The starting design is a 63-residue minibinder that lies against a CYTH domain-containing protein from Eubacteriales.

Target sequence: MLEVELKASLVNLSTDQIRDSAEKIGFQVKKRLREIDMYFNGNERDFRDTDEALRLRSCQDLSNGGPAQVFITYKGPKQDKVSSTRTEFETSVGELFTMRKLLEALGYQPMYSVDKTRTELCSGQITLCLDCVEGLGNYLELEILAESEVQRDSAVQKLLSLLDLLQVPRDNMTRKSYLELLYFPER

Starting sequence: GLTVTLRRDPDGNGFTLTVERDPDDENPLTDEEEARLLRAVFALAMPIIDADERRRRRRRRRQ

Predicted structure:
Amino acid sequence: MLEVELKASLVNLSTDQIRDSAEKIGFQVKKRLREIDMYFNGNERDFRDTDEALRLRSCQDLSNGGPAQVFITYKGPKQDKVSSTRTEFETSVGELFTMRKLLEALGYQPMYSVDKTRTELCSGQITLCLDCVEGLGNYLELEILAESEVQRDSAVQKLLSLLDLLQVPRDNMTRKSYLELLYFPER
Amino acid sequence: GLTVTLRRDPDGNGFTLTVERDPDDENPLTDEEEARLLRAVFALAMPIIDADERRRRRRRRRQ
Repeated sequence: MLEVELKASLVNLSTDQIRDSAEKIGFQVKKRLREIDMYFNGNERDFRDTDEALRLRSCQDLSNGGPAQVFITYKGPKQDKVSSTRTEFETSVGELFTMRKLLEALGYQPMYSVDKTRTELCSGQITLCLDCVEGLGNYLELEILAESEVQRDSAVQKLLSLLDLLQVPRDNMTRKSYLELLYFPER
Repeated sequence: GLTVTLRRDPDGNGFTLTVERDPDDENPLTDEEEARLLRAVFALAMPIIDADERRRRRRRRRQ
């Protein structure tokens, strides 16, 4: 399975109207999340230069009122210029503040923060996320599972058709992550 | 009324959907009727896109 995704800015658009439009065409809200990401740089190498990432994520399910879940994630450099493949290691941790202090004691420095509230809607194989990102504003992410690389182009066209139906201009699309948009807009 | 247009992009590689509402319409669709129409348009567009991709792949293989 291949995950194909698009991201678009919702600047000057109503997130509520886009949610209503998505519900009208069959999407259902599944989750409401608060995700607070803290990115660390390395202690002996600069992850910006090596294309690595180390992140603590606090993820709270706002729909259920449960406690936040905390994850630590390492992402290695992209393995080639054709694919977006990276080595990723992720596991849960018991408590955010203690893990942050552990990383700081080992010499890792928190450098960047991404704080978002996400409403996740689903219809069939398509996931639609409405994000409010602190410091950036509102964004839309669309994701579809494709069976293989052979179907990637049609998967992209399906997401583009959905973007059109939601009346989000294609000029609003970006390939940058929220981290890049907040802290590396030149790249 | 509500007009939905599916148009092949000028480069032949994709499609653009346009949804237009007439602001002067004195008898607009109800919210439920519009939802039914847009859901149907979404459902119909998916197989059209799949079929177009299959035709494009056959052309590439012949060349």

The binder's second strand makes backbone hydrogen bonds to the target's Gln157, Asp164, Gln167 and Arg170. Its helix runs from the target's Lys24 to Val150, setting the binder's Phe42 among the target's Ile25, Phe27, Ile126, Leu162 and Leu165. All structures and binding effects here come from computation rather than measurement. Each mutant is compared with the template, the best design so far, and edit positions always refer to the binder.

## Position 35

What does changing alanine 35 to threonine do? It is predicted to weaken binding. Ala35 rests against the target's Lys24, whereas the mutant cannot be placed with confidence. A branched side chain may be too bulky here.

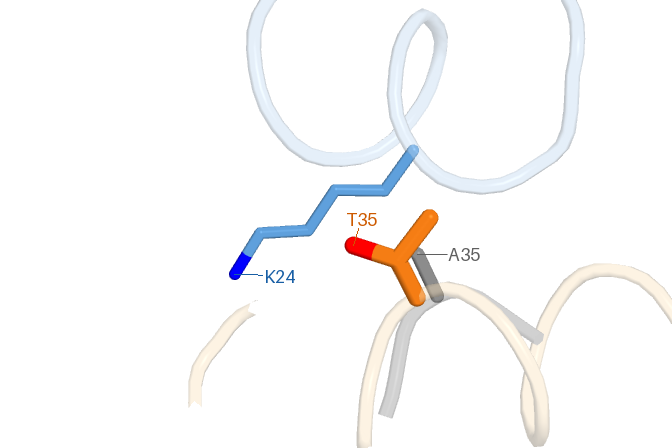
Alanine 35 to threonine beside the target's Lys24, with the old side chain gray, the new one orange and target residues blue. Only one of the repeated predictions is pictured each time, with dashes for its possible hydrogen bonds; the discussion ignores those that don't recur across predictions.

## Positions 38 and 53

What about leucine 38 to alanine with glutamate 53 to arginine? The pair is predicted to impair binding. In the template, Leu38 grazes the target's Ile25 and Glu53 lies against its Ser154. The mutant's placement is uncertain, and neither edit can be singled out.

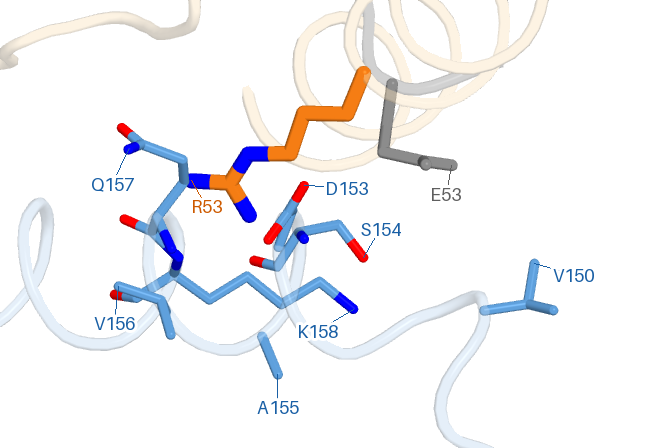
Glutamate 53 to arginine, overlaid on the template's pose, near the target's Asp153, Ser154 and Gln157.

## Positions 19, 39 and 53

How do valine 19 to aspartate, arginine 39 to glutamine and glutamate 53 to lysine fare together? This mutant is predicted to bind worse and has no reliable pose. Val19 contacts the target's Leu165 and Gln167, while Arg39 reaches the backbone of its Lys24. Placing a charge beside that leucine, shortening the arginine or reversing the charge at 53 could each contribute.

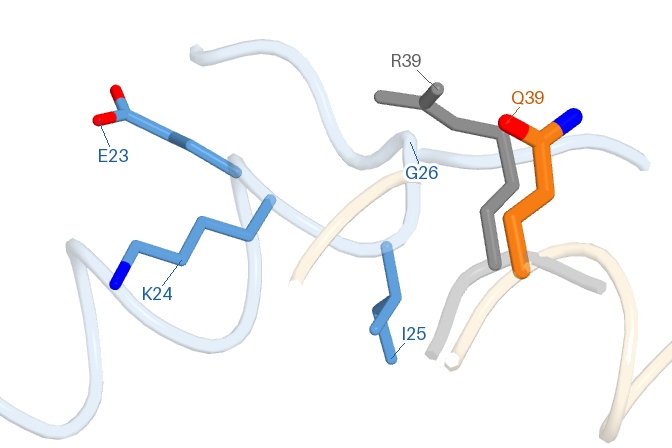
Arginine 39 to glutamine, overlaid on the template's pose, near the target's Lys24, Ile25 and Gly26.

## Position 35 again

What happens with alanine 35 to serine? The edit is predicted to strengthen binding. Serine keeps alanine's contact with the target's Lys24 and adds a hydrogen bond to its backbone, while the binder's Asp31 gains a salt bridge to the same lysine. Serine probably suits the spot by offering a hydroxyl without threonine's extra methyl group. This mutant becomes the template.

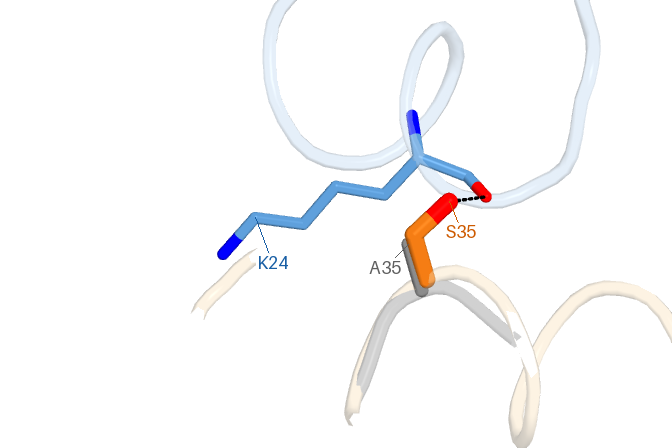
Alanine 35 to serine beside the target's Lys24.

## Position 31

What follows from aspartate 31 to tryptophan? It is computed to be highly unfavorable. A bulky, neutral ring cannot reproduce aspartate's salt bridge with the target's Lys24, which may be why no dependable pose emerges.

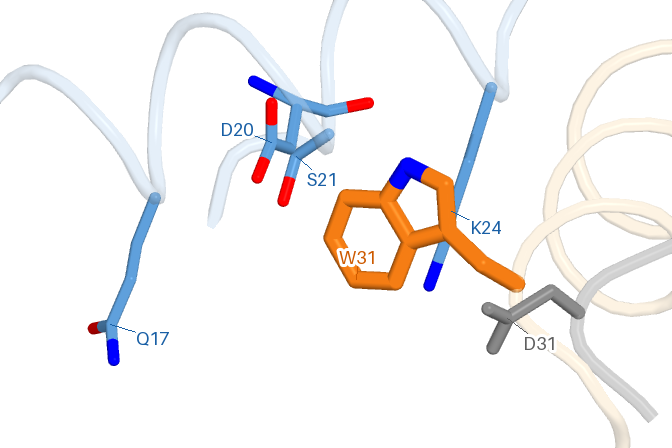
Aspartate 31 to tryptophan, overlaid on the template's pose, near the target's Asp20, Ser21 and Lys24.

## Positions 17, 50 and 57

What is the effect of leucine 17 to serine, aspartate 50 to glutamate and arginine 57 to glutamine? Together they are predicted to weaken binding greatly, leaving the pose uncertain. Leu17 covers the target's Ser161, Asp164 and Leu165, Asp50 pairs with its Lys158, and Arg57 meets its Val150. Losing leucine's nonpolar bulk is a plausible cause, though untested alone.

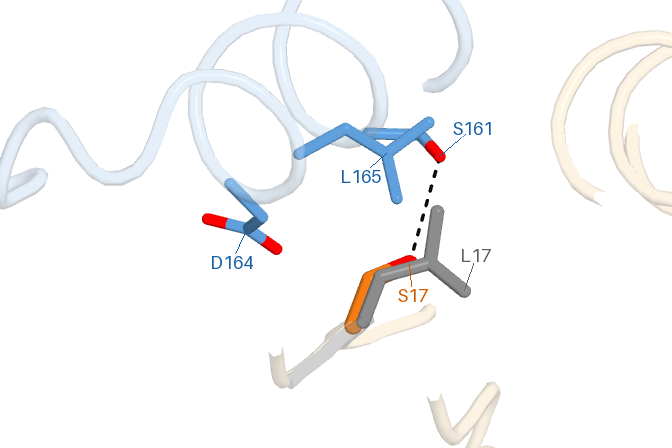
Leucine 17 to serine near the target's Ser161, Asp164 and Leu165.

## A charge at 35

Does serine 35 to glutamate make a difference? It is predicted to impair binding, and the mutant has no trustworthy placement. An acid might seem a natural partner for the target's Lys24, but serine bonds to that residue's backbone. Glutamate cannot normally donate such a bond and is probably too long.

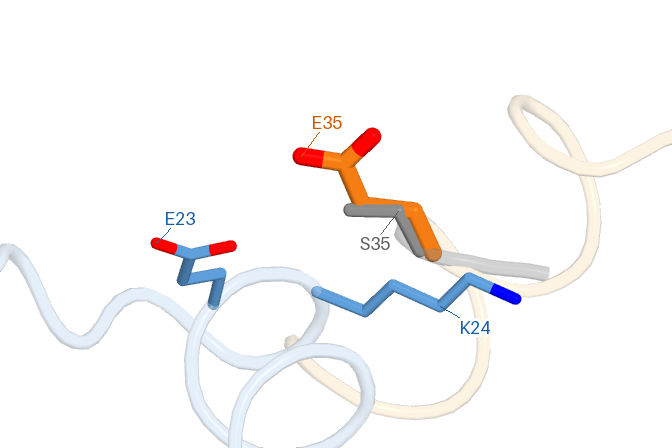
Serine 35 to glutamate near the target's Glu23 and Lys24.

## Positions 46 and 53

How does methionine 46 to tryptophan work with glutamate 53 to glutamine? The mutant is predicted to bind much worse. Glutamine removes a negative charge near the target's Asp153, but tryptophan puts a rigid ring where flexible methionine lies against the target's Lys158. Crowding is possible, although the uncertain pose cannot confirm it.

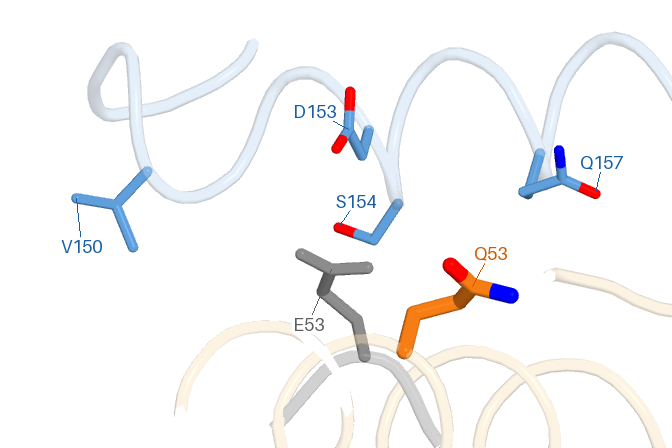
Glutamate 53 to glutamine, overlaid on the template's pose, near the target's Asp153 and Ser154.

## Positions 14 and 31

What comes of glycine 14 to proline plus aspartate 31 to serine? The combination is computed to be very unfavorable and yields no firm pose. Gly14 only brushes the target's Gln157, but proline could distort the loop entering the binder's second strand. Serine also gives up the charge that pairs with the target's Lys24.

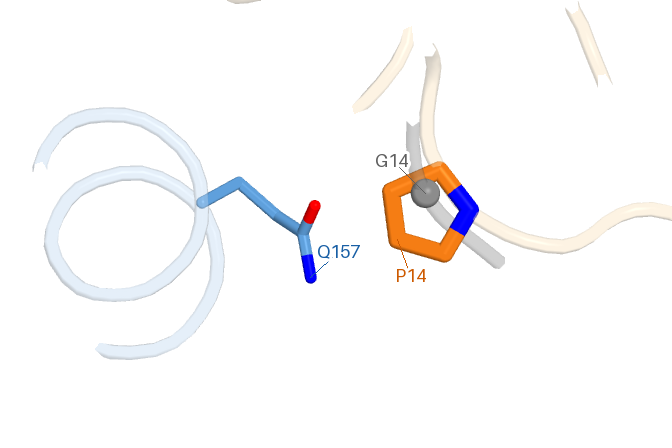
Glycine 14 to proline, overlaid on the template's pose, beside the target's Gln157.

## Position 38

What does leucine 38 to alanine do on its own? It is predicted to weaken binding sharply, with no reliable placement. Leu38 makes only glancing contact with the target's Ile25 and Leu165, too little to explain the result. It may instead support the binder's own fold.

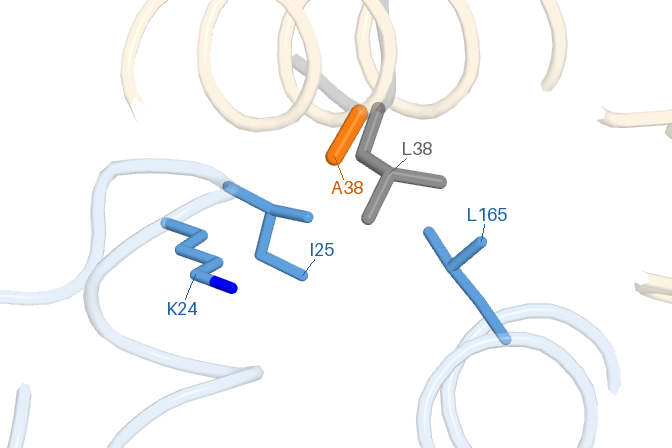
Leucine 38 to alanine near the target's Lys24, Ile25 and Leu165.

## Position 19

How does valine 19 to arginine fare? It is predicted to improve binding. Arginine gives up valine's packing against the target's Leu165 but hydrogen-bonds to that residue's backbone and to the target's Ser21, keeping the backbone bond to Gln167. Its length and polar tip apparently outweigh the binder's Arg21 losing a bond to the target's Gln167. The edit joins the template.

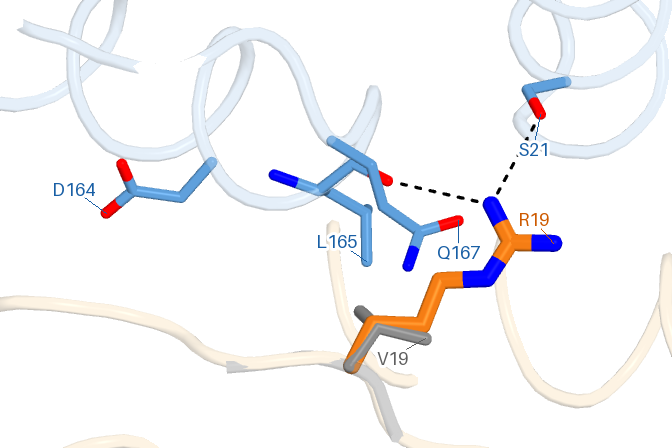
Valine 19 to arginine among the target's Ser21, Leu165 and Gln167.

## Positions 9 and 15

What about aspartate 9 to glutamate with phenylalanine 15 to tryptophan? These edits are predicted to impair binding severely. Trp15 keeps the backbone bonds to the target's Gln157 and Arg170 but loses phenylalanine's packing against Gln157, and position 9 no longer skims Arg170. The binder's Leu17 also stops packing against the target's Asp164, while its Asp50 gains a bond to the target's Ser154. These modest shifts hardly explain so large a drop.

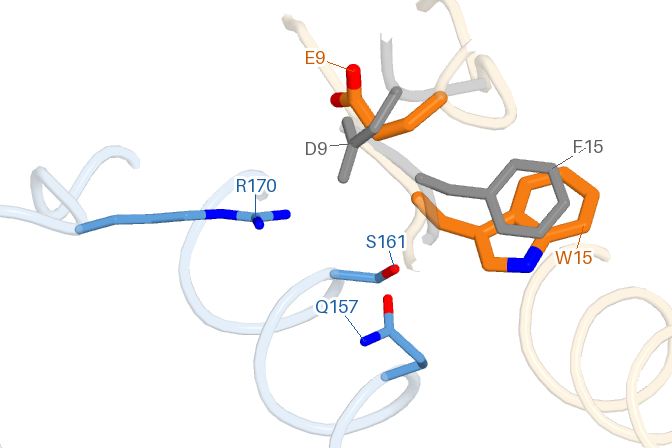
Phenylalanine 15 to tryptophan and aspartate 9 to glutamate near the target's Gln157, Ser161 and Arg170.

## Position 50

What happens with aspartate 50 to tyrosine? The mutant is predicted to bind far worse, and its pose is unresolved. Asp50 forms a salt bridge with the target's Lys158, so the lost charge, the added bulk or both are likely responsible.

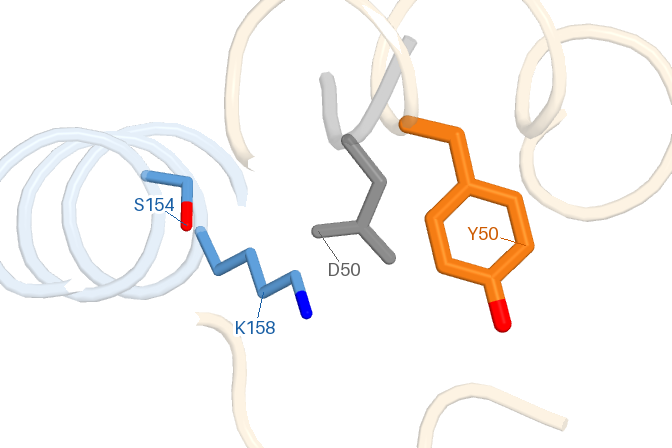
Aspartate 50 to tyrosine, overlaid on the template's pose, near the target's Ser154 and Lys158.

## Positions 19, 35 and 53

What results from arginine 19 to valine, serine 35 to alanine and glutamate 53 to alanine? The set is computed to be unfavorable. The first two edits restore the starting residues, removing hydrogen bonds to the target's Ser21 and to the backbones of its Leu165 and Lys24. Ala53 cannot keep glutamate's bond to the target's Ser154, and the binder's Asp31 loses its salt bridge. This broad loss of polar contacts probably accounts for the decline.

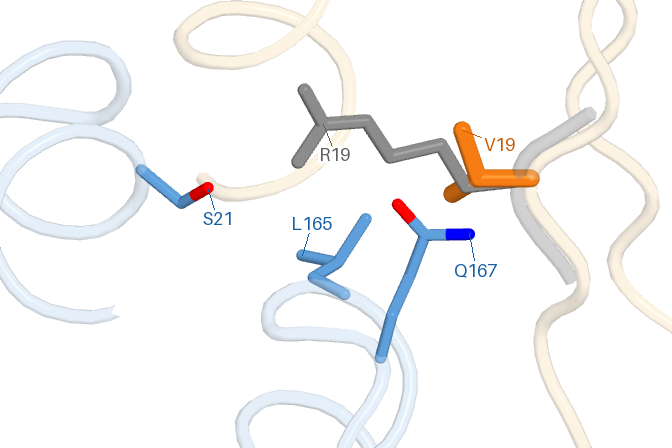
Arginine 19 to valine near the target's Ser21, Leu165 and Gln167.

## Positions 47 and 57

What do proline 47 to alanine and arginine 57 to alanine do? They are predicted to strengthen binding greatly. Neither alanine makes a lasting target contact, and arginine's contact with the target's Val150 disappears. Elsewhere, the binder's Val41 meets the target's Leu165, and its Arg56 bonds to the target's Ser154. Proline disrupts helical hydrogen bonding, so removing it may steady the helix, but neither edit is tested alone. Both enter the template.

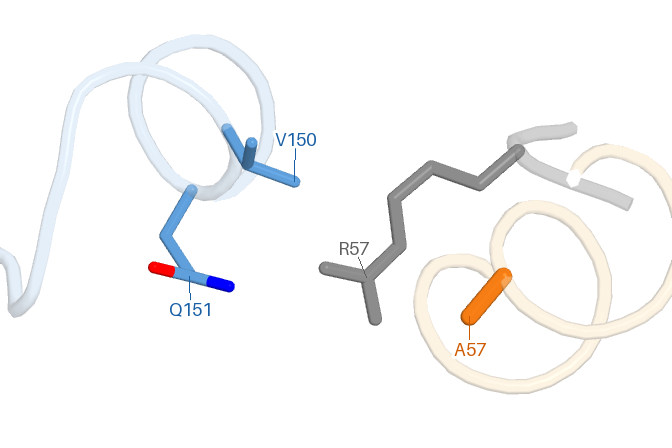
Arginine 57 to alanine near the target's Val150 and Gln151.

## Positions 37, 44 and 49

How do leucine 37 to phenylalanine, leucine 44 to alanine and isoleucine 49 to serine turn out? The trio is predicted to improve binding. Only position 49 steadily touches the target, where serine stays against Gln157 and Lys158 and trades packing on Ser154 for a backbone hydrogen bond. The binder's Val4, Phe42 and Glu53 gain contacts with the target's Leu165, Ser161 and Val150, respectively, though Glu53 and Arg56 lose their bonds to its Ser154. The helix may settle differently, with no single edit clearly responsible. All three are kept.

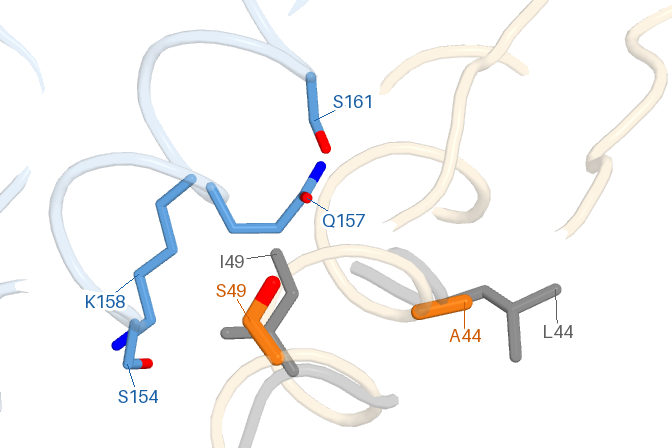
Isoleucine 49 to serine and leucine 44 to alanine, with the target's Ser154, Gln157, Lys158 and Ser161.

## Positions 19 and 53

What follows from arginine 19 to leucine with glutamate 53 to lysine? This mutant is predicted to bind worse. Lys53 keeps glutamate's contacts with the target's Val150 and Ser154. Leu19 still holds the target's Gln167 but cannot make arginine's bonds to its Ser21 and Leu165, a likely cost despite a new salt bridge from the binder's Asp9 to the target's Arg170.

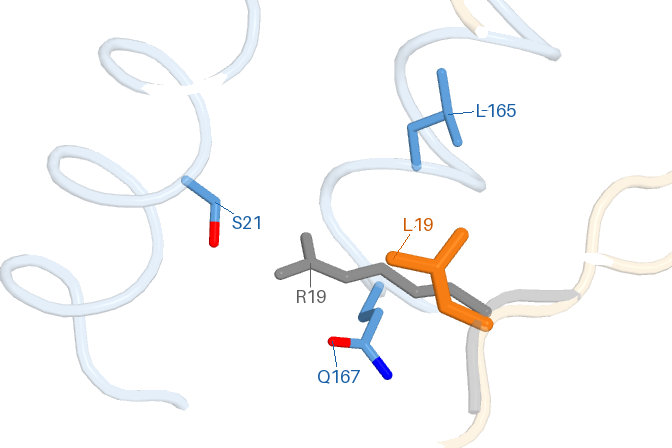
Arginine 19 to leucine near the target's Ser21, Leu165 and Gln167.

## Positions 19 and 35

What is the effect of arginine 19 to serine with serine 35 to aspartate? The pair is predicted to weaken binding greatly, and no confident placement is found. Ser19 is probably too short to bridge the target's Ser21 and Leu165, while Asp35 lacks the hydroxyl that bonds to the backbone of its Lys24. Either could matter.

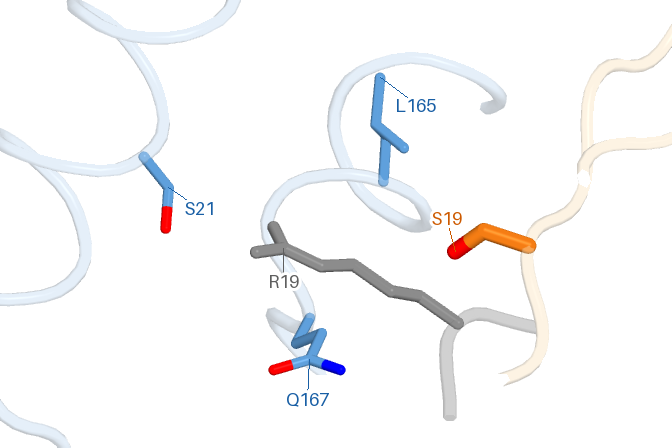
Arginine 19 to serine near the target's Ser21, Leu165 and Gln167.

## What the target wants

The best design carries Arg19, Ser35, Phe37, Ala44, Ala47, Ser49 and Ala57. It is predicted to bind far better than the start, with a confidently modelled interface.

Final sequence: GLTVTLRRDPDGNGFTLTRERDPDDENPLTDEEESRFLRAVFAAAMAISDADERRRARRRRRQ

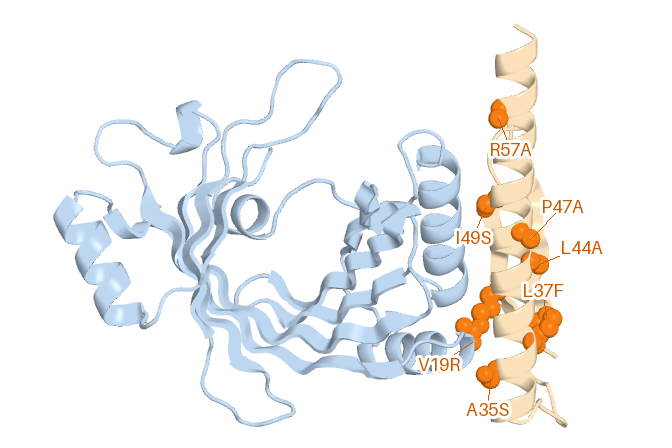
The final complex, with the target pale blue, the binder pale orange and side chains that differ from the start as orange spheres.

The predictions favor a binder strand whose backbone bonds to the target at binder positions 15, 17 and 19, with arginine at 19 reaching the target's Ser21. The nonpolar center comes from the binder's Val4, Leu17, Val41 and Phe42, gathered around the target's Leu165. Leu38 is worth keeping despite its light contact.

On either side, the predictions favor acids facing the target's lysines: the binder's Asp31 and Glu34 at Lys24, and Asp50 at Lys158, alongside Met46. Position 35 does best with a small hydrogen-bond donor, serine. A helix with alanine at 47 and 57 and serine at 49 is also favored, though those edits are only seen in combination.

The computed results argue against threonine or an acid at 35, aromatic rings in place of the acids at 31 and 50, and alanine at 38. With less certainty, since other edits accompany them, they also discourage proline at 14, tryptophan at 15 or 46, and serine at 17 or 19.